A leucine flanked by glutamates on a helix marks the binding site on the target, a DUF4268 domain-containing protein from Bacteroidota. The binder is a nanobody (VHH). All structures and binding effects described here come from computation, and none has been measured.

Target sequence: MYSKTEAAQLRQAFWTAFGQYMQPVPNAEGLPTNWVNYKTGLKHVYFRLHADTRRATVSIDITHADAGLRELFFEQFRELCTMLEETTGETWIWEADSADEYGKPISRIYQELTPVNMFSREDWPRLISFFKPRIVALDEFWSTAQYAFDELR

Starting nanobody: QVQLQESGGGLVQAGGSLRLSCAASGSIFRVHRMGWYRQAPGKQRELVAHSNKDGRTKYADSVKGRFTISRDNAKNTVYLQMNSLKPEDTAVYYCNAYATDSSGDLGAYWGQGTQVTVSS

Here is the predicted structure of the unmutated complex.
């Protein structure tokens, strides 16, 4: 069904479709936002959506090169654990020592959907149902939680 | 532009005590964490202890019960009381701080180190 070129086109098609699907969804402040490339307003802190042939994740990624800085931010998120769980309605997986796709050390707090394959169009409804409520809930969480990071900036 | 200055290192016999001090100075808005790491020859630098601004502390297992970290937030100074010293405590001890400078930039800062030598 799909070549390597077609797989790349499917990946782009999925994120384009998701982005268009999410375009009319306002954030917790009633404003438009880029749900695919969410901006937290903090350097080295990202809310990320990921999918591949095996799984999908929604994650909070803490990417400071310095391990001590990652630890400070991870600890601050840990203080907000109850708020995160109440706002999202679920528990999250907390990995103080994780790695990004290039093997660089990061800290990560995430939810996972597995098995799922983004290169199978029949899985796209499952991906959307996994991503949308979680990124919207993360934004709601962040509308309040971000102020706990004012001292860390 | 935060500078850390350690003091209090030296030579001591096993079973003895030393007290290290480290003061942060320069263009400081807030110091979030101060602490001590150590590095023995041929080994990786390891955490000894740290203290957060709110008073929470963490210690390496190898020093629990013997070392006590304390902090004077008004002076941006951290202290390490080292009791019951052992030859394996011999290392260069580095002060470390995580601080936001006056420009609003959060960074990691390190002192130049102070030698602690424990003879048997």
């Amino acid at each position: 069904m799909y070549s390597k070129t077609e797989a790349a086109q499917l990946r782009q098609a999925f994120w384009t479709a998701f982005g268009q699907y999410m375009q009319p969804v306002p954030n917790a402040e009633g404003l438009p936002t880029n749900w695919v490339n969410y901006k937290t307003g903090l350097k080295h802190v990202y809310f990320r959506l990921h999918a591949d042939t095996r799984r999908a994740t929604v994650s909070i990624d803490i990417t400071h090169a310095d391990a001590g800085l990652r630890e400070l931010f991870f600890e601050q998120f840990r203080e907000l654990c109850t708020m995160l769980e109440e706002t999202t309605g679920e528990t999250w997986i907390w990995e103080a020592d994780s790695a990004d796709e290039y093997g660089k050390p990061i800290s990560r707090i995430y939810q996972e959907l597995t098995p799922v394959n983004m290169f199978s169009r029949e899985d796209w409804p499952r991906l959307i149902s996994f991503f949308k409520p979680r990124i919207v809930a993360l934004d709601e969480f962040w509308s309040t939680a971000q102020y706990a990071f004012d001292e860390l900036r | 532009q935060v500078q850390l200055q350690e003091s209090g290192g030296g030579l001591v016999q096993a079973g003895g005590s030393l007290r290290l001090s480290c003061a942060a100075s320069g263009s400081i808005f807030r110091v979030h964490r101060m602490g001590w790491y150590r590095q023995a020859p041929g080994k990786q630098r390891e955490l000894v202890a740290h203290s957060n601004k709110d008073g929470r502390t963490k210690y390496a297992d190898s020093v629990k019960g013997r070392f006590t970290i304390s902090r004077d937030n008004a002076k941006n100074t951290v202290y390490l009381q080292m009791n019951s010293l052992k030859p394996e405590d011999t290392a260069v001890y580095y002060c470390n701080a995580y601080a936001t400078d006056s420009s609003g930039d959060l960074g990691a800062y390190w002192g130049q180190g102070t030698q602690v030598t424990v003879s048997s």

Residues are numbered sequentially along each chain, without an antibody numbering scheme. That leucine, target L72, forms a nonpolar patch with G68, L69 and F73, beside the acidic E71, E75 and E79. Loops contribute K43, D66 and the end of the chain, D150 to R153.

In the starting model, binder R30 of CDR1 lies against target E151, and binder H32 against L72 and L152. Binder R33 touches L72 and forms salt bridges with E71 and E75, while R56 and K58 of CDR2 pair with target E79 and E71, respectively. In CDR3, Y98 hydrogen-bonds to target D66 and covers G68, L69 and L72, and L106 meets target L69 and F73.

Every substitution is in the binder. Each variant is built on and compared with the reference, the best design up to that point.

## Variant 1: CDR1

H32P comes out ahead in the prediction and becomes the reference. Proline keeps the histidine's contacts with target L72 and L152. Elsewhere, binder K53 gains a salt bridge to target E151, binder D105 gains one to target K43, and binder L106 reaches target L152. A rigid, nonpolar ring plausibly suits the leucines and may settle the surrounding loops.

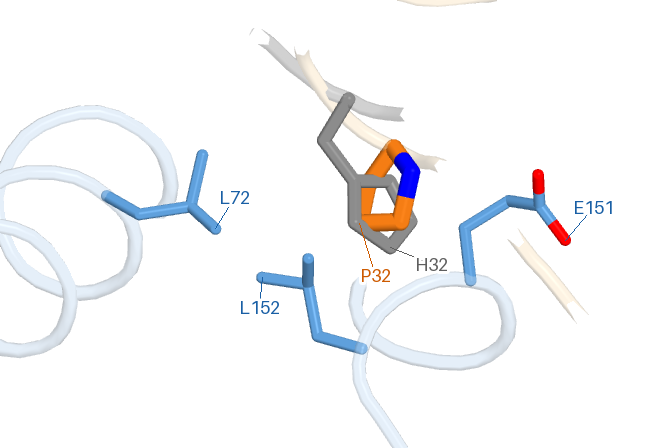
H32P is shown with target L72, E151 and L152, with the old side chain in gray, the new one in orange and target residues in blue. Each close-up shows one of several predicted models, with close polar atoms joined by dashes; the discussion ignores those that don't recur across predictions.

## Variant 2: all three CDRs

R33H/K58F/Y98N is predicted to bind far more weakly, and the model finds no reliable placement for it. The substitutions remove the positive charges facing target E71 and E75, along with the aromatic ring over G68, L69 and L72. Any of these losses could matter, and their effects cannot be separated here.

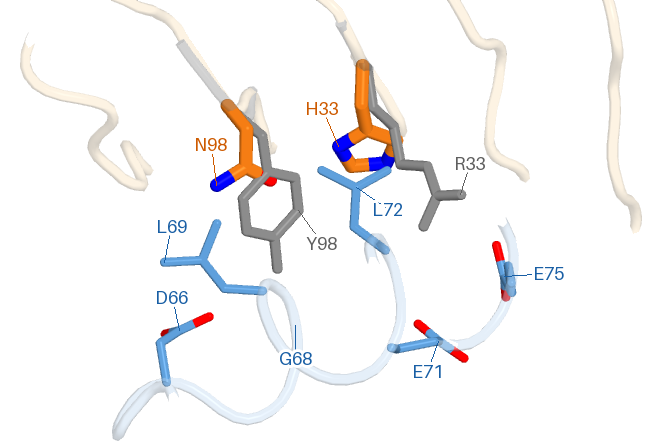
R33H and Y98N are shown with target D66, G68, L69, E71, L72 and E75, with the variant laid onto the earlier design's pose.

## Variant 3: CDR2 and CDR3

H50Y/R56Y/Y98D falls far behind in the prediction, with no dependable binding position. In the reference, binder H50 only grazes target E75, whereas R56 hydrogen-bonds to target Q76 and pairs with E79. Losing that charge while putting an aspartate over the nonpolar patch is probably unfavorable, though no single substitution can be blamed.

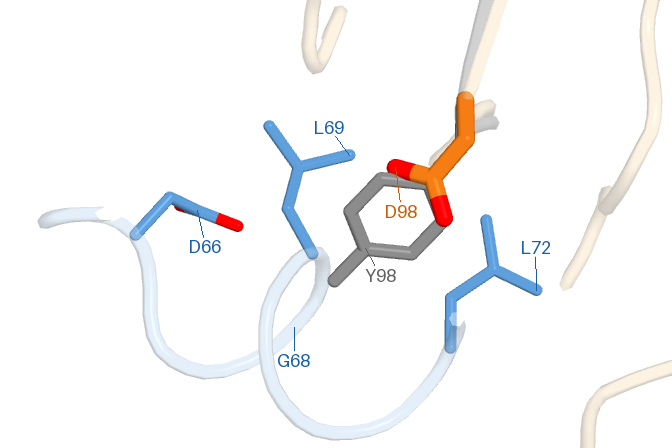
Y98D is shown with target D66, G68, L69 and L72.

## Variant 4: CDR3

Y98G is predicted to bind more weakly. Where tyrosine covers target G68, L69 and L72, glycine makes only marginal contact with L69. Binder A108 gains contacts with target D66 and L69, which apparently do not make up for the missing ring.

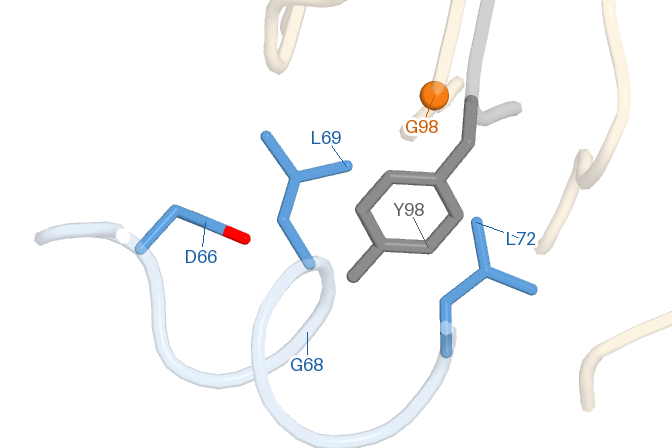
Y98G is shown with target D66, G68, L69 and L72.

## Variant 5: CDR3

Y98D/L106M/G107R comes out far behind in the prediction, and its placement is uncertain. In the reference, all three positions touch target L69, G107 only lightly, and L106 also meets F73 and L152. Introducing charges around this nonpolar patch may be costly, but the individual effects are unresolved.

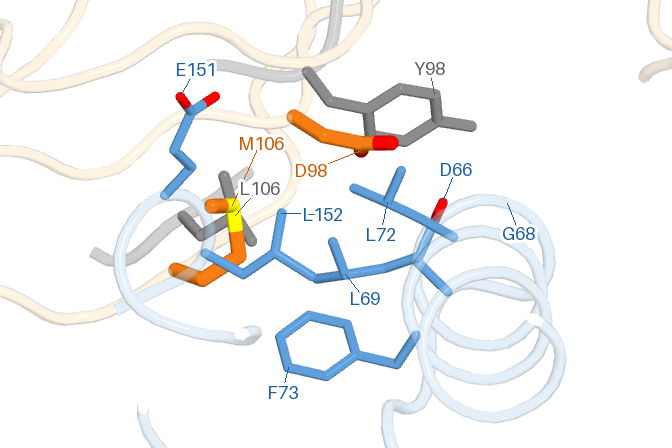
Y98D and L106M are shown with target D66, G68, L69, L72, F73, E151 and L152.

## Variant 6: CDR1

With R33G, predicted binding is much weaker. Arginine forms salt bridges with target E71 and E75 and rests against L72, while glycine holds no lasting contact. This isolated change suggests that a long, positively charged side chain is important at the edge of the acidic helix.

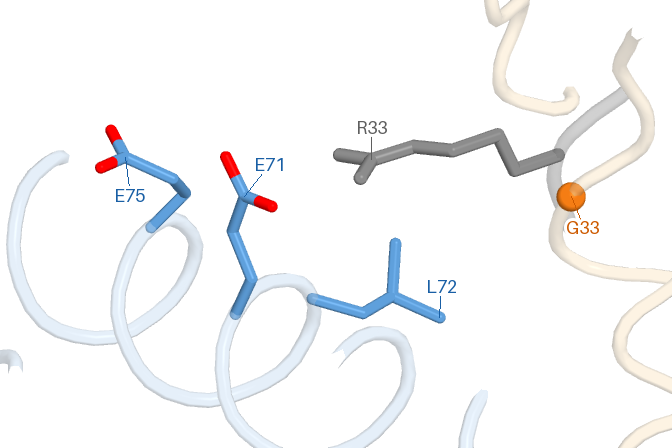
R33G is shown with target E71, L72 and E75.

## Variant 7: CDR2 and CDR3

H50Y/Y98R/D105G is predicted to bind far more weakly and yields no trustworthy complex. It enlarges the residue near target E75, replaces the ring over target L69 and L72 with a charged group, and removes the partner of target K43. The result cannot be assigned to any one of these.

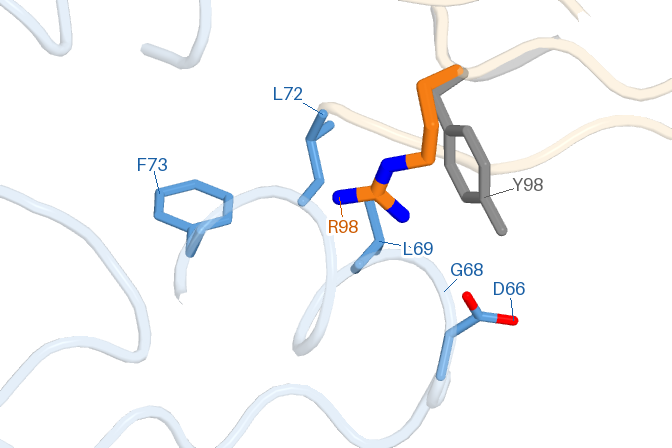
Y98R is shown with target D66, G68, L69, L72 and F73, with the variant laid onto the earlier design's pose.

## Variant 8: CDR3

Y98P lands far behind in the prediction, without a reliable position on the target. Proline is too compact to reproduce the tyrosine's coverage of target G68, L69 and L72. It also restricts the backbone, which may be why it fares worse than glycine.

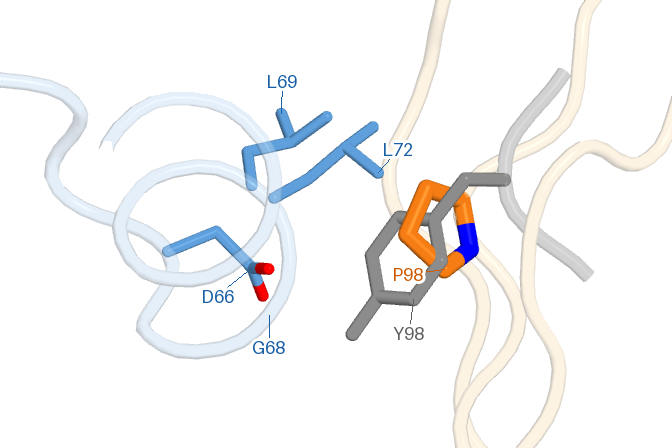
Y98P is shown with target D66, G68, L69 and L72.

## Variant 9: CDR3

L106W comes out about level in the prediction, so the reference keeps leucine. Tryptophan preserves the contacts with target L69, F73 and L152 and extends to target H64, but binder Y98 loses contact with target L72. The larger side chain is accommodated with no apparent net benefit.

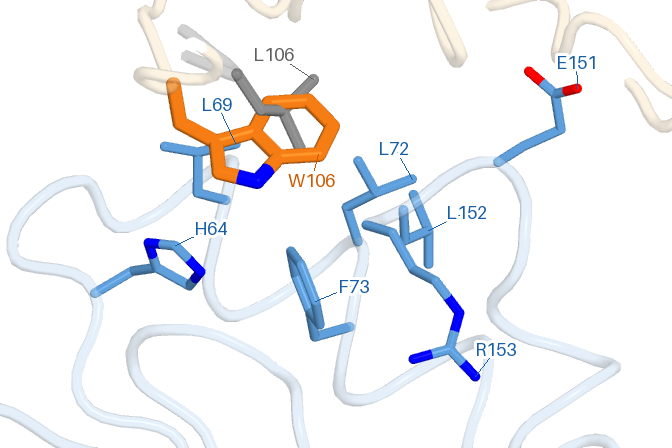
L106W is shown with target H64, L69, L72, F73, E151, L152 and R153.

## Variant 10: CDR1

R30P is predicted to bind much more weakly, and the model cannot place it with confidence. In the reference, the arginine lies along target E151 and hydrogen-bonds to the backbone of R153. Proline has neither the reach nor a hydrogen-bond donor, so it probably cannot hold this end of the target.

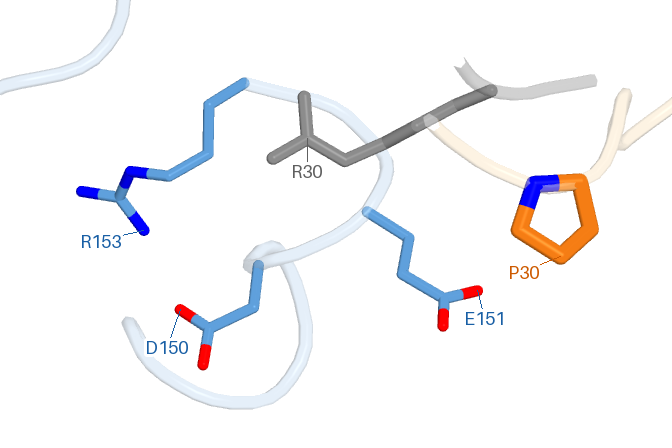
R30P is shown with target D150, E151 and R153.

## Variant 11: CDR3

L106F falls far behind in the prediction. No dependable complex emerges to show whether phenylalanine keeps the leucine's contacts with target L69, F73 and L152. Bulk alone is an unlikely cause, since the larger tryptophan is tolerated, and the contacts leave the result unexplained.

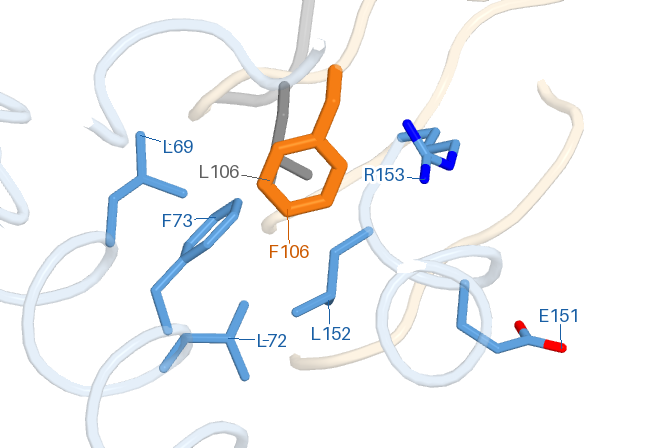
L106F is shown with target L69, L72, F73, E151, L152 and R153.

## Variant 12: CDR2

K53R comes out behind in the prediction. Both side chains form a salt bridge with target E151. Binder Y98 loses contact with target L72, but that also happens with L106W at no evident cost, so the contacts do not clearly account for the preference for lysine.

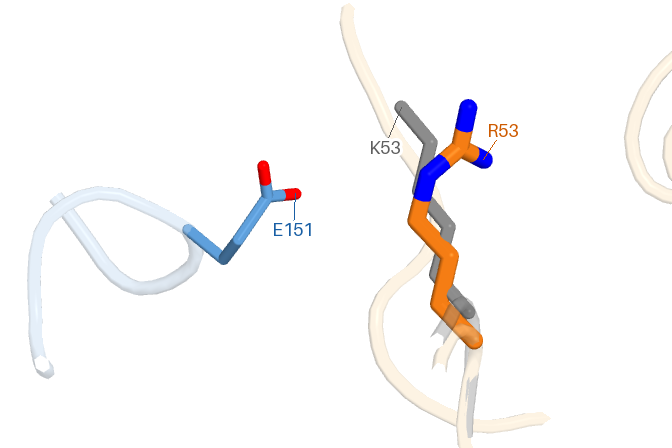
K53R is shown with target E151.

## Variant 13: CDR3

A108P is predicted to bind more tightly and joins H32P in the new reference. Alanine only brushes target D66, whereas proline sits against it. The ring adds contact surface and may also stiffen CDR3 in a suitable shape.

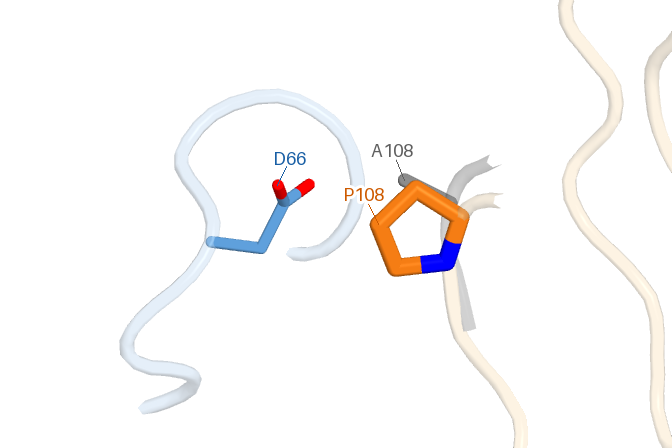
A108P is shown with target D66.

## Variant 14: CDR3

G104S leaves predicted binding essentially unchanged and is not carried forward. Glycine makes only slight contact with target R153, and serine has no persistent partner. Binder L106 also loses contact with target F73, without an evident penalty. Position 104 appears peripheral.

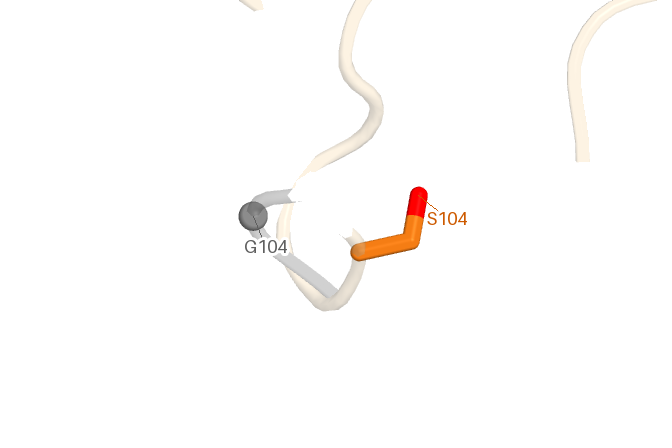
G104S is shown with the old binder laid onto the new pose, and no target residue is close enough to be drawn.

## Variant 15: CDR3

L106Y is predicted to bind far more weakly. Tyrosine keeps target L69 and reaches R153, but gives up F73 and L152. Leucine and tryptophan both span L69, F73 and L152, so the shape of tyrosine may suit this surface less well. Its hydroxyl is unlikely to be the whole cause, because phenylalanine also does poorly.

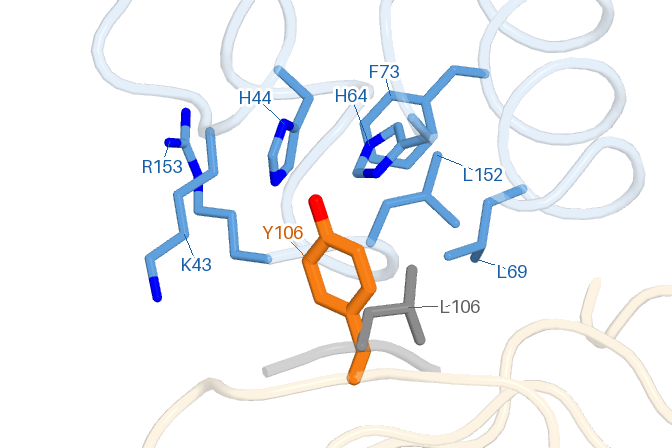
L106Y is shown with target K43, H44, H64, L69, F73, L152 and R153.

## Variant 16: CDR3

P108Y comes out far behind in the prediction, with no reliable placement. It replaces the compact ring next to target D66 with a much larger side chain. Since both alanine and proline are accommodated, crowding is a plausible cause.

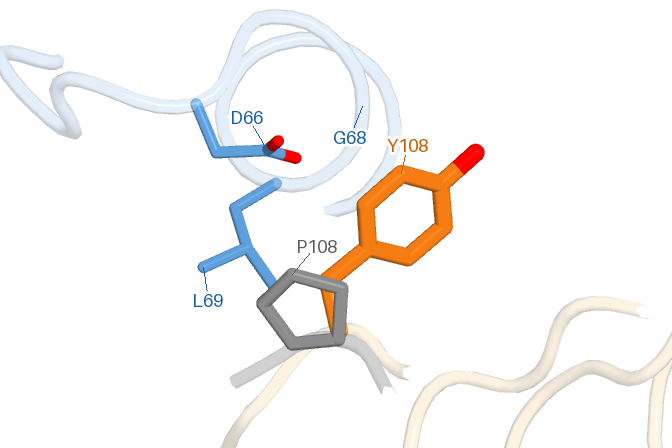
P108Y is shown with target D66, G68 and L69.

## Variant 17: CDR1 and CDR3

F29S/T100I/G107D comes out ahead in the prediction, and all three substitutions enter the reference. Threonine at 100 only skims target R153, while isoleucine rests against both L152 and R153. Position 29 has no stable target contact before or after, and position 107 loses its light touch on target L69.

Binder R33 and Y98 also lose contact with target L72, as does binder P108 with target D66. The added nonpolar contact at 100 is a plausible source of the gain, but no variant isolates it.

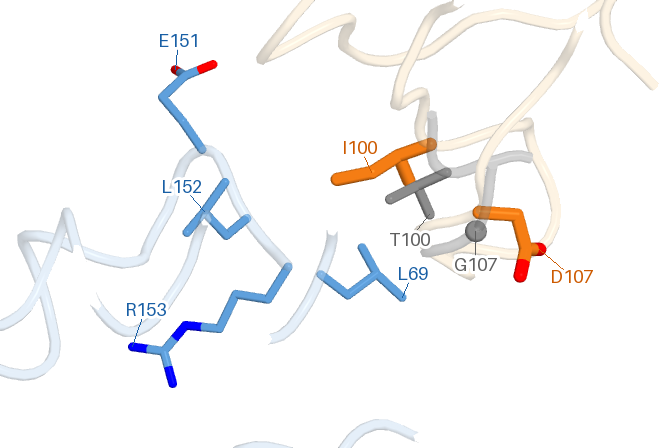
T100I and G107D are shown with target L69, E151, L152 and R153.

## Variant 18: CDR1

R30Y is predicted to bind much more weakly and is not retained. Tyrosine still lies against target E151 and hydrogen-bonds to it, but the bond to the R153 backbone is gone. The salt bridges from binder K53 to target E151 and binder K58 to target E71 disappear, and binder R56 fits less closely against target E79.

Binder R33 and Y98 regain target L72, and Y98 lies against D66, apparently without compensating. Together with R30P, this suggests that arginine helps position the wider interface.

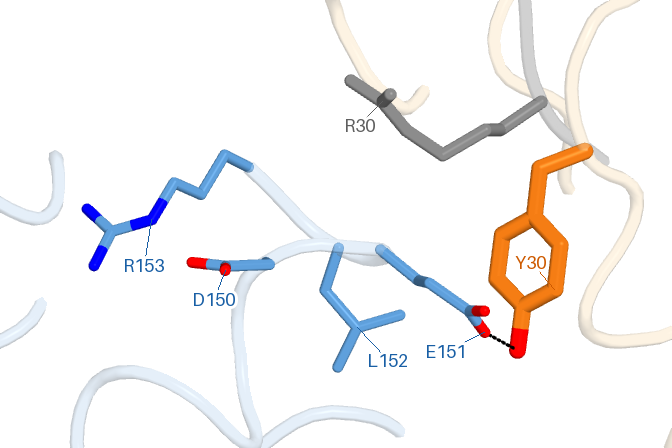
R30Y is shown with target D150, E151, L152 and R153.

## The best design

The best design is variant 17, which carries F29S/H32P/T100I/G107D/A108P. It comes out far ahead of the starting nanobody in the prediction, although its modelled interface is only moderately confident.

Final sequence: QVQLQESGGGLVQAGGSLRLSCAASGSISRVPRMGWYRQAPGKQRELVAHSNKDGRTKYADSVKGRFTISRDNAKNTVYLQMNSLKPEDTAVYYCNAYAIDSSGDLDPYWGQGTQVTVSS

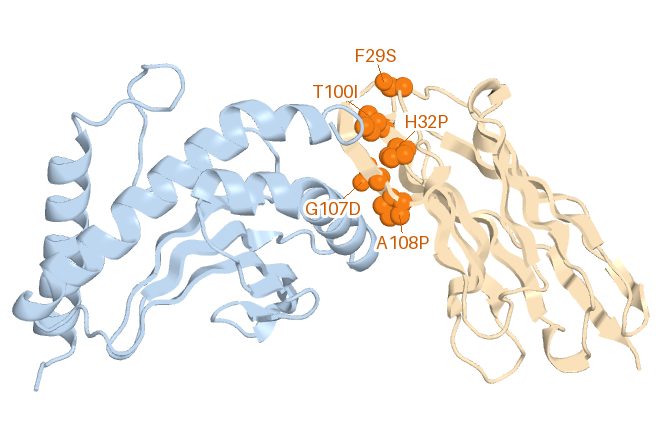
The whole final complex is shown with the target in pale blue, the binder in pale orange and the side chains that differ from the start as orange spheres.

## What the target wants from a binder

The predictions favor nonpolar contact with the target's leucines, bordered by complementary charges. Binder P32 covers target L72 and L152, and binder L106 spans L69, F73 and L152, where tryptophan does about as well. Binder Y98 covers target G68 and L69 and hydrogen-bonds to D66. Binder I100 adds contact with target L152 and R153, though its support comes from a combined variant. Proline is favored at binder position 108, even though its contact with target D66 does not persist.

Around this patch, the predictions favor arginine at binder position 33 for target E71 and E75, arginine at 30 for E151 and the R153 backbone, and lysine at 53 for E151. Binder R56 (to target Q76 and E79), K58 (to E71) and D105 (to K43) complete the polar border, but none is tested alone.

The predictions disfavor glycine at binder position 33, proline or tyrosine at 30, arginine at 53, glycine or proline at 98, phenylalanine or tyrosine at 106, and tyrosine at 108. Every combination that replaces Y98 also falls far behind. Chemical similarity is an unreliable guide at this site, since even K53R is predicted to weaken binding.